# Reading a Minibinder's Interface with the Phage PVL Protein

Target, the phage PVL protein (possibly one domain of it): MAKIKKEVEMTLPELIQWGWKNRITEKAFYSNLDGGSVYFDMLQNISIEHEIAVNETFTVEIEESITEETAIPRLLEVRNAIPSKEEGWKDLKILKSYMYGNRTISEVKNEHSVSIYILNDDMTMTLIWKDGELV

Starting design, a minibinder of 89 residues: GRRMTRKEYREERRKEKKFKKERDKIFEKFEKVFDKQVEKAEKIFREAREKGASAEEARKKSDKLEKEQKKIFKKAKERYEKAKKRILQ

Co-folded model of the target and the binder:
Amino acid sequence: MAKIKKEVEMTLPELIQWGWKNRITEKAFYSNLDGGSVYFDMLQNISIEHEIAVNETFTVEIEESITEETAIPRLLEVRNAIPSKEEGWKDLKILKSYMYGNRTISEVKNEHSVSIYILNDDMTMTLIWKDGELV
Amino acid sequence: GRRMTRKEYREERRKEKKFKKERDKIFEKFEKVFDKQVEKAEKIFREAREKGASAEEARKKSDKLEKEQKKIFKKAKERYEKAKKRILQ
Repeated sequence: MAKIKKEVEMTLPELIQWGWKNRITEKAFYSNLDGGSVYFDMLQNISIEHEIAVNETFTVEIEESITEETAIPRLLEVRNAIPSKEEGWKDLKILKSYMYGNRTISEVKNEHSVSIYILNDDMTMTLIWKDGELV
Repeated sequence: GRRMTRKEYREERRKEKKFKKERDKIFEKFEKVFDKQVEKAEKIFREAREKGASAEEARKKSDKLEKEQKKIFKKAKERYEKAKKRILQ
């Protein structure tokens, strides 16, 4: 089952709760402002350097399983060109892009859709939907 | 991995932001060029059919543009990799 990585902004309490729950070790997180840092050690003890204001946030990368309702930053769709009953047009595939709109598979798919891919940050493609079904 | 100092982490974030901006420009250019190629393929097929070409003949004319689409994607990926090496490494 395919998963998508996304960035979430967390306050200090949220980061600590998330980090302990998810067994984060030997990793530092740095405030999105010029504030401080939070370090989780091998035993999940935390240390904080510098002051962290109540509204400072930390950017954390998390993974989610993909559904047809998951908002995805960049999608590529292979579909049959022109909704035509002519035989030649049924075989002509085009690749449509949906970027910057955070579209879902549900929003992109139509009766002519053949397959849908995530366009990853590194320009690779991951198949996530084909012939009416999640892969 | 080794824990970075606050200064080292800030520099990595600066590089990542710079690279992300370059990546977005590559994606935007790729999308614009790609959308034009799709429109062109559809137009070539339709015009050939209007002039009496069979569906197979019209499709073969437009299929050349599908190969061009693959080249456009490959070129965008090359630009992506060059930018990544230049900015992040």

Structures and outcomes alike are computed here: each effect is read from a structure prediction model's interface score, and no experiment has confirmed any of them.

## Where the two helices face the target's strands

F73 and A76 sit one turn apart on the binder's helix 2. What happens when F73K swaps an aromatic ring for a charged chain while A76L enlarges a small side chain?

Predicted affinity is lower, so the starting design remains the running best. F73 packs on the target's L119, M123 and M125, all on strands. K73 gives that up for a hydrogen bond to the target's S97. L76 does pack on M123, which A76 hardly reaches, but the binder also shifts in its pose, and F34 loses its packing on the target's L95. A likely reason is that a charged lysine is a poor replacement for an aromatic ring among greasy side chains. The two substitutions come together, so their shares can't be separated.

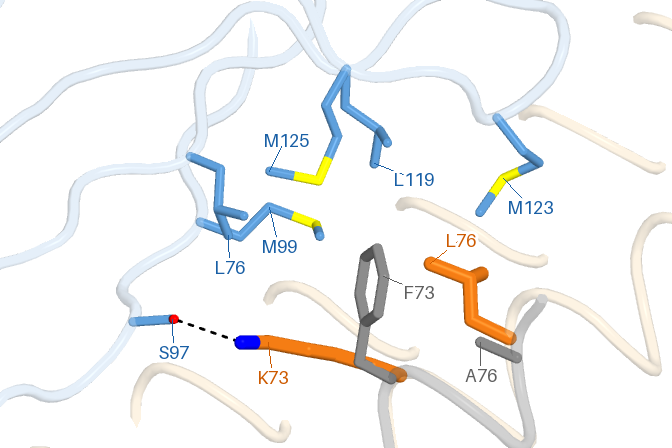
F73K and A76L in close-up, with the old side chains gray, the new ones orange and the target's residues, including L76, S97, L119, M123 and M125, blue. The close-ups each come from a single predicted structure, whose polar contacts are dashed; the description keeps to bonds found in a majority of the models.

Helix 1 is next, with E28A and F34Y. The first removes a charged side chain; the second adds a hydroxyl to an aromatic ring. Does the pair help, hurt or leave things level?

Predicted affinity stays about the same, and the running best is kept. E28 has only a marginal contact with the target's Y100, and A28 has none that lasts. Y34 still packs on the target's L95 and adds a side-chain hydrogen bond to that residue's backbone. Elsewhere, F45 loses its packing on the target's G88, and R59 its packing on D91. Perhaps the new hydrogen bond is offset by these small losses, though the contacts don't settle it.

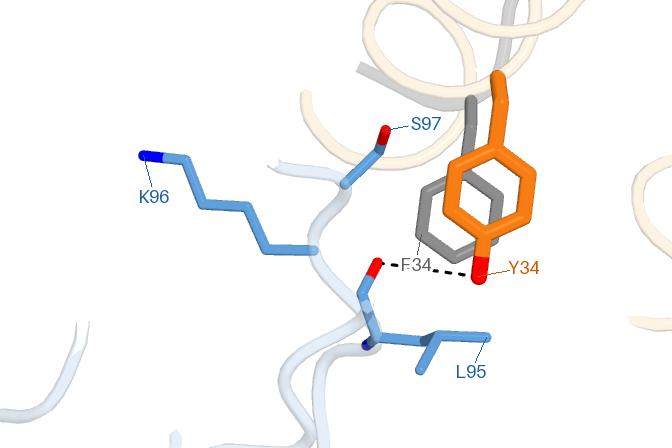
Close-up of F34Y beside the target's L95, K96 and S97.

Position 73 can also take a different aromatic. What if F73W brings in a larger ring, while R13E reverses a charge on helix 1?

The prediction barely moves, and the running best stands. W73 packs on the target's L76, L119 and M125, giving up M123 but remaining among greasy residues. E13 loses the packing that R13 has on the target's N32, and D24 loses its backbone hydrogen bond to the target's Y100. Set beside the lysine design, this suggests that position 73 tolerates a change of aromatic better than a charge, although each design carries a second substitution.

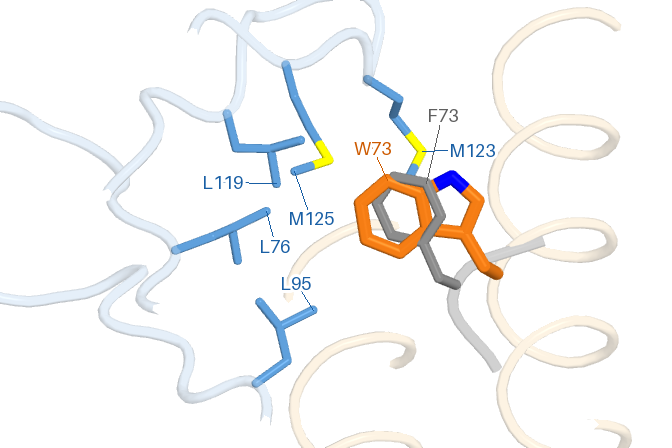
Close-up of F73W with the target's L76, L95, L119, M123 and M125.

## Helix 1, from S97 to the W89 loop

E31 lies midway along helix 1. What does E31H do, trading an acid for an aromatic ring that can still form hydrogen bonds?

This substitution is predicted to stabilize the complex, and the design with H31 becomes the running best. E31 makes a hydrogen bond to the target's S97 and packs on M99. H31 keeps both and also packs on S97. At the far end of the interface, R3 gains a hydrogen bond to the target's S37, while R23 loses its packing on D121. The simplest inference is that histidine's ring offers more surface for packing without giving up the polar contact.

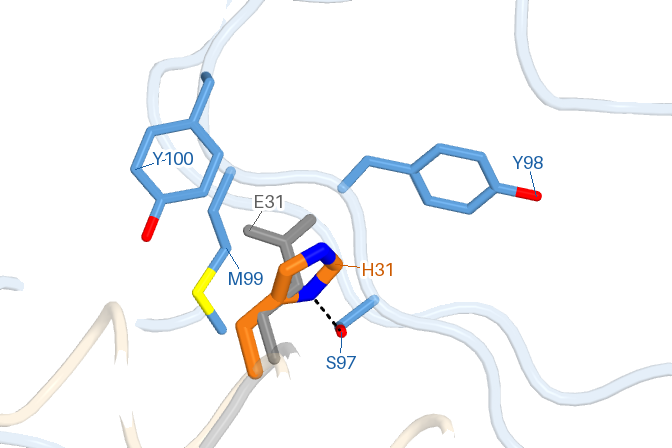
Close-up of E31H next to the target's S97, Y98, M99 and Y100.

Further along the same helix, R49K replaces one positive side chain with another. Is that too mild to matter?

Predicted affinity is higher, and K49 joins H31 in the running best. Both R49 and K49 form a salt bridge with the target's E86, so the charge pairing is not what changes. K49 also packs on the target's I82 and W89. Nearby, E42 gains a salt bridge with the target's K96 and F34 packs on S97, while F45 loses its packing on W89. The added packing by lysine's carbon chain is a plausible source of the gain.

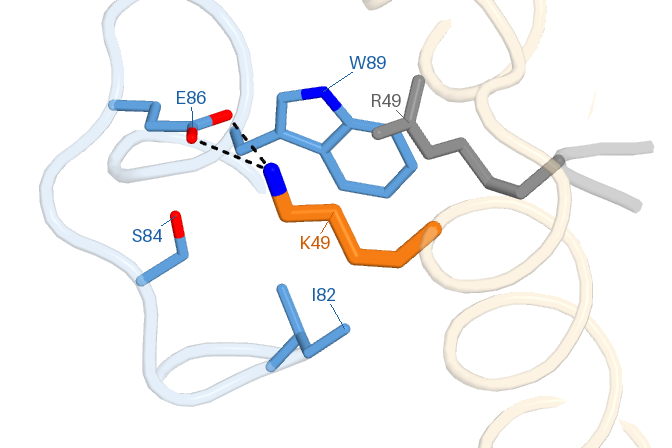
Close-up of R49K, with the old binder laid onto the new pose, near the target's I82, S84, E86 and W89.

## The loop before helix 1

The binder's first residues form a loop. How does the complex respond to R3L and M4L, which make position 3 greasy and alter the shape of a greasy side chain at position 4?

There is no clear change in predicted affinity, and the running best keeps R3 and M4. R3 packs on the target's Y39 and E49, forms a salt bridge with E49 and a hydrogen bond to S47. L3 has only faint contact with A28, Y30 and S37. L4 matches M4, packing on the target's Y30 and keeping the backbone hydrogen bond there. Why losing so much at position 3 costs so little is not explained by the contacts.

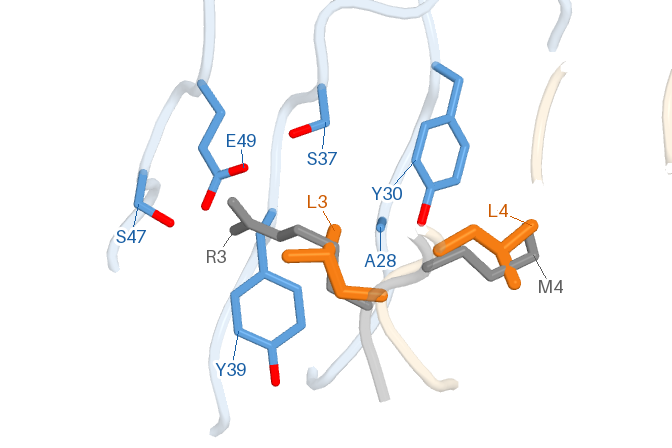
Close-up of R3L and M4L around the target's A28, Y30, S37, Y39, S47 and E49.

## Between the helix 2 edge and the middle of helix 1

S62 is on helix 2. Does S62N, a slightly longer polar side chain, find anything to hold?

The predicted effect is negligible, and S62 stays. S62 only grazes the target's L92 and K93, and N62 only grazes K93. With so little contact on either side of the change, a flat result is unsurprising.

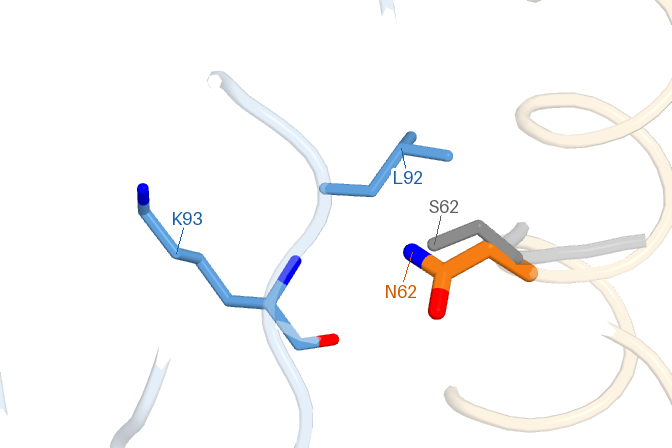
Close-up of S62N with the target's L92 and K93.

Back on helix 1, D35N removes a negative charge while keeping nearly the same size. Which way does the prediction go?

It stays about level, and D35 is retained. D35 has slight contact with the target's S97, whereas N35 packs on S97 and makes a side-chain hydrogen bond to its backbone. H31 also picks up packing on the target's Y98. Against that, E28 loses its backbone hydrogen bond to Y100, and F30 its packing on M99. The gains and losses may cancel.

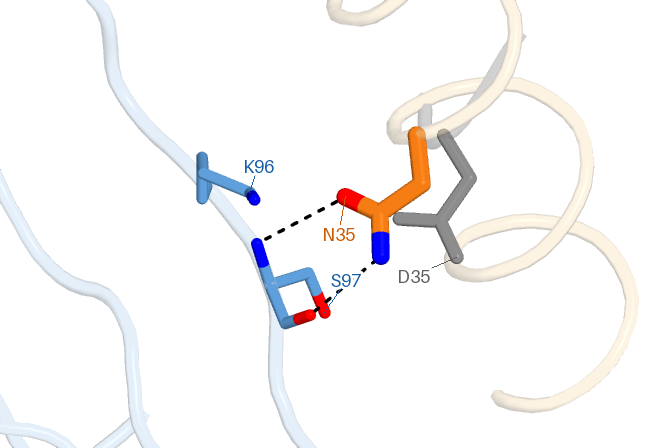
Close-up of D35N beside the target's K96 and S97.

Two helix 1 positions change together in R23D and F30D, both to aspartate. One reverses a charge; the other turns an aromatic into an acid. What follows?

The pair is predicted to destabilize the complex, and the running best keeps R23 and F30. R23 packs on the target's D121 and forms a salt bridge with it. D23 instead pairs with the target's R74 and sits near D121 with the same charge. F30 packs on M99, L119 and M123, of which D30 only brushes M99. K20 also loses its salt bridge with the target's E7. An acid is likely ill suited to both settings, but this design can't say which substitution costs more.

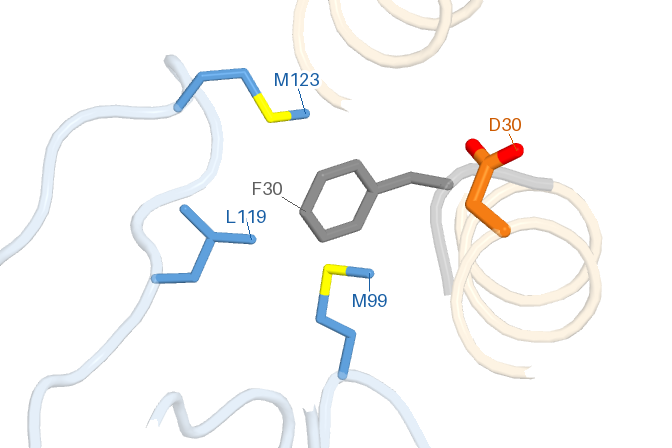
Close-up of F30D near the target's M99, L119 and M123.

## Around the W89 loop

R59 sits on helix 2, facing a target loop. Would R59W, with its large aromatic surface, grip that loop better?

Predicted affinity is essentially unchanged, so R59 remains. R59 has only light contact with the target's D91 and L92. W59 packs on both and adds a side-chain hydrogen bond to the backbone of G88. These extra contacts bring no predicted gain, and the contacts alone don't show why.

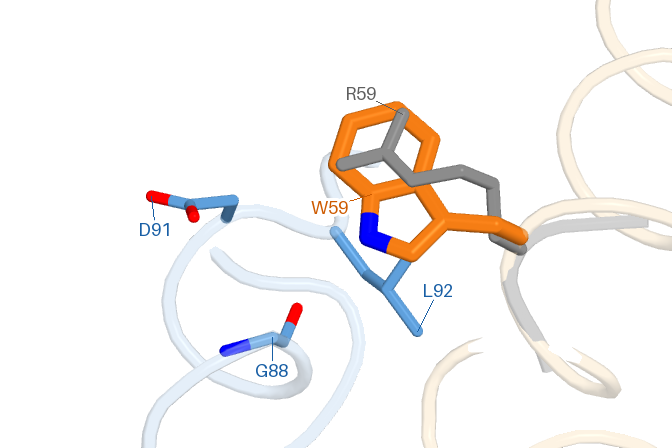
Close-up of R59W with the target's G88, D91 and L92.

What about a smaller aromatic at the same place, R59Y, combined with R13S on helix 1?

Again the prediction hardly shifts, and the running best carries on as it was. Y59 packs on the target's G88 and L92, and its side chain forms hydrogen bonds to the backbone of G88, D91 and L92. Meanwhile S13 loses both the packing and the hydrogen bond that R13 makes to N32. The loss at 13 could be hiding a gain at 59, but tryptophan alone at 59 is also neutral.

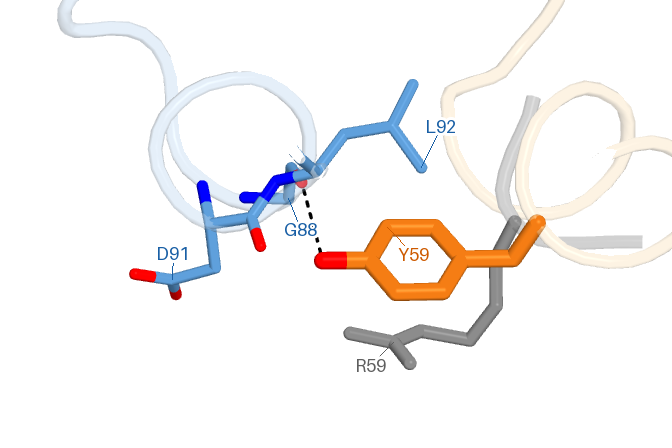
Close-up of R59Y with the target's G88, D91 and L92.

F45 lies towards the end of helix 1. Does adding a hydroxyl, through F45Y, make a difference?

Predicted affinity holds steady, and F45 is kept. Both F45 and Y45 pack on the target's A81 and L92, and the hydroxyl gains no listed hydrogen bond. The aromatic ring probably does the same work in either case.

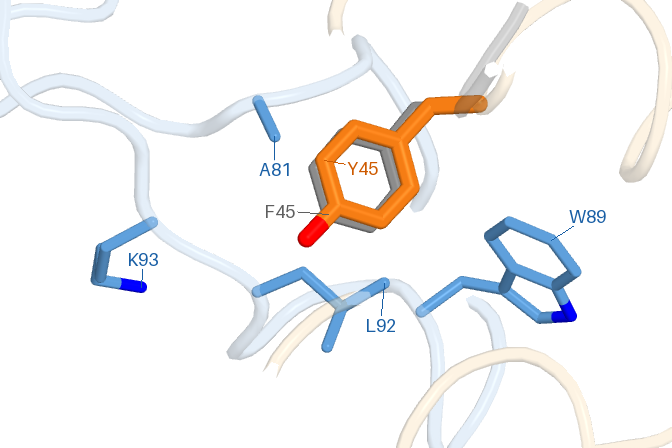
Close-up of F45Y around the target's A81, W89, L92 and K93.

Now E42W and K49Q remove two charges from helix 1, one for a large aromatic and the other for a neutral polar chain. Can the interface spare them?

On the prediction, yes: the outcome is about the same, and the running best retains E42 and K49. W42 gives up the salt bridge with the target's K96 and packs on A81 and I94 instead. Q49 loses the salt bridge with E86 but still packs on I82 and W89. That fits the idea that packing matters at position 49, though W42 may be compensating for the lost charge.

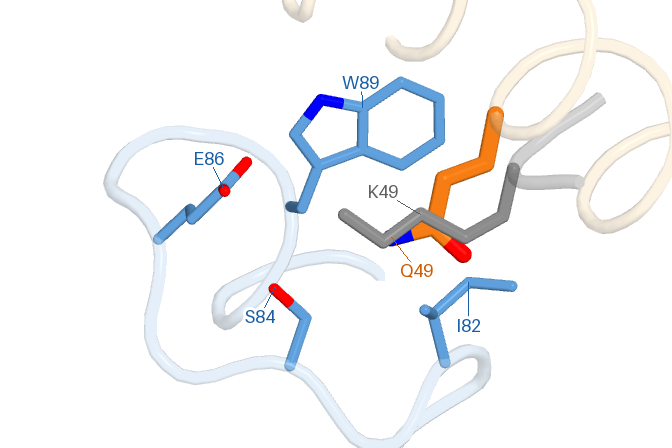
Close-up of K49Q with the target's I82, S84, E86 and W89.

A53 belongs to the loop joining the two helices. What does A53S, a single added hydroxyl, do there?

Nothing of note is predicted, and A53 stays. Alanine and serine alike have only marginal contact with the target's W89, so there is little for the substitution to alter.

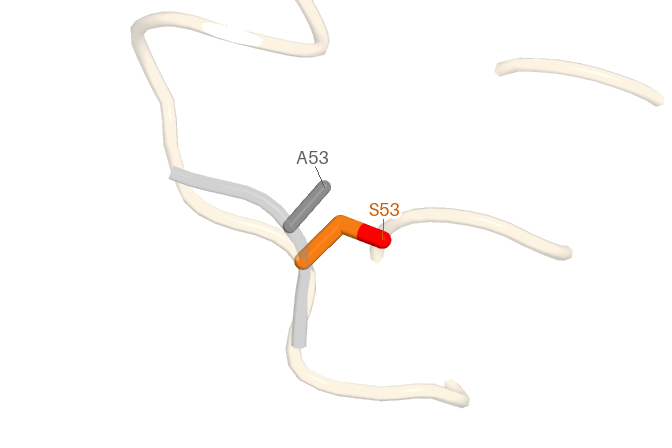
Close-up of A53S, where no target residue is close enough to be drawn.

## The first loop and the Y100 side of helix 1

Positions 3 and 28 have each been varied before. What if R3F places an aromatic in the first loop while E28K reverses a charge on helix 1?

Predicted affinity is higher, and both substitutions enter the running best. F3 gives up R3's salt bridge with the target's E49 and hydrogen bond to S47, but packs on A28, S37, V38, Y39, S47 and E49. K28 keeps what E28 had, a backbone hydrogen bond to Y100 and packing on it. R2 now packs on Y39, and R13 forms a salt bridge with D34. Phenylalanine's broad ring may suit this surface better than leucine, which makes only faint contact there. Still, the gain belongs to the pair.

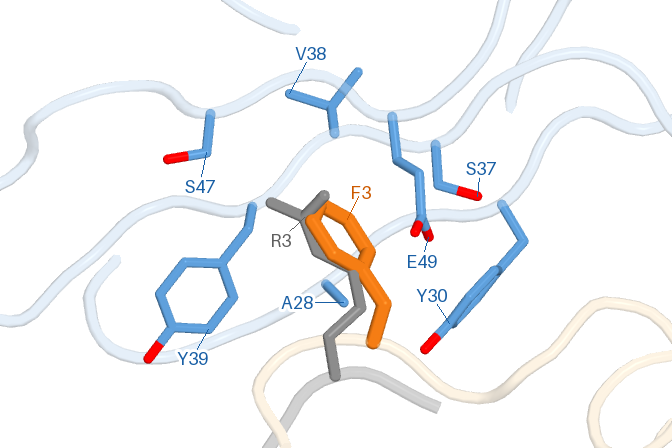
Close-up of R3F among the target's A28, Y30, S37, V38, Y39, S47 and E49.

## The start of helix 2

A55 sits near the beginning of helix 2. Does A55I, a bulkier greasy side chain, strengthen this end?

The prediction is about level, and A55 remains. A55 packs on the target's G88, while I55 also reaches W89 and L92. R13, far from the change, loses its salt bridge with D34. Whether that loss cancels the new packing is uncertain.

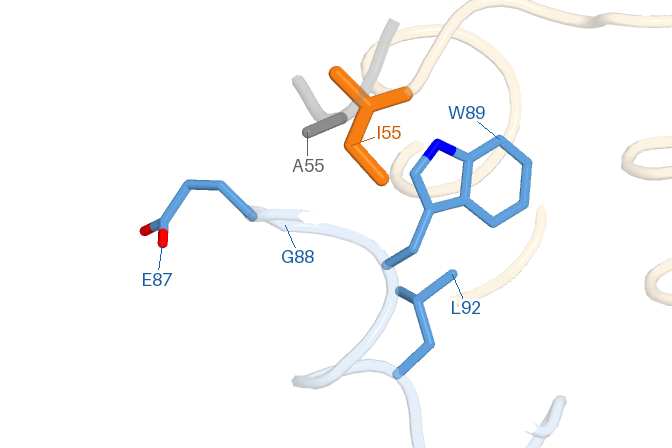
Close-up of A55I with the target's E87, G88, W89 and L92.

The best design overall is therefore the one that carries E31H, R49K, R3F and E28K, and its predicted affinity is far higher than that of the starting design.

Final design: GRFMTRKEYREERRKEKKFKKERDKIFKKFHKVFDKQVEKAEKIFREAKEKGASAEEARKKSDKLEKEQKKIFKKAKERYEKAKKRILQ

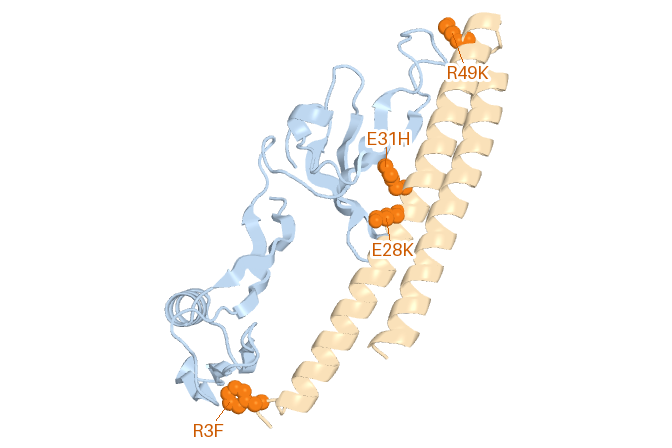
The whole final complex, with the target pale blue, the binder pale orange and the side chains that differ from the start shown as orange spheres.

## What this target wants from a binder

The predictions favor a greasy, largely aromatic core across the target's strands. In the final design, F27, F30, F34 and F73 cover L95, M99, L119 and M123. Position 73 appears to accept tryptophan but not lysine, and position 34 accepts tyrosine. Aspartate at position 30 looks unfavorable, with the caution that the lysine and aspartate designs each changed a second residue.

Around that core, the side chain should fit its neighbors. Position 31 favors histidine, which combines packing with a hydrogen bond to S97. Position 49 favors lysine, which packs on I82 and W89 while pairing with E86. These two gains come from single substitutions, so they are the clearest lessons. At position 3, a broad aromatic is favored over arginine, provided E28K is not the real source of the gain.

Positive side chains suit the target's acidic spots: K20 meets E7, R10 and R13 meet D34, and R23 meets D121. Not every such contact is essential, since changes at R13 leave the prediction level. An acid at position 23 is best avoided, though it was tested only alongside F30D.

Finally, more contact is not always better. Larger side chains at positions 55 and 59 touch more of the target's G88 to L92 stretch without any predicted gain. The predictions favor protecting the core and refining positions 3, 31 and 49 over adding bulk at that edge.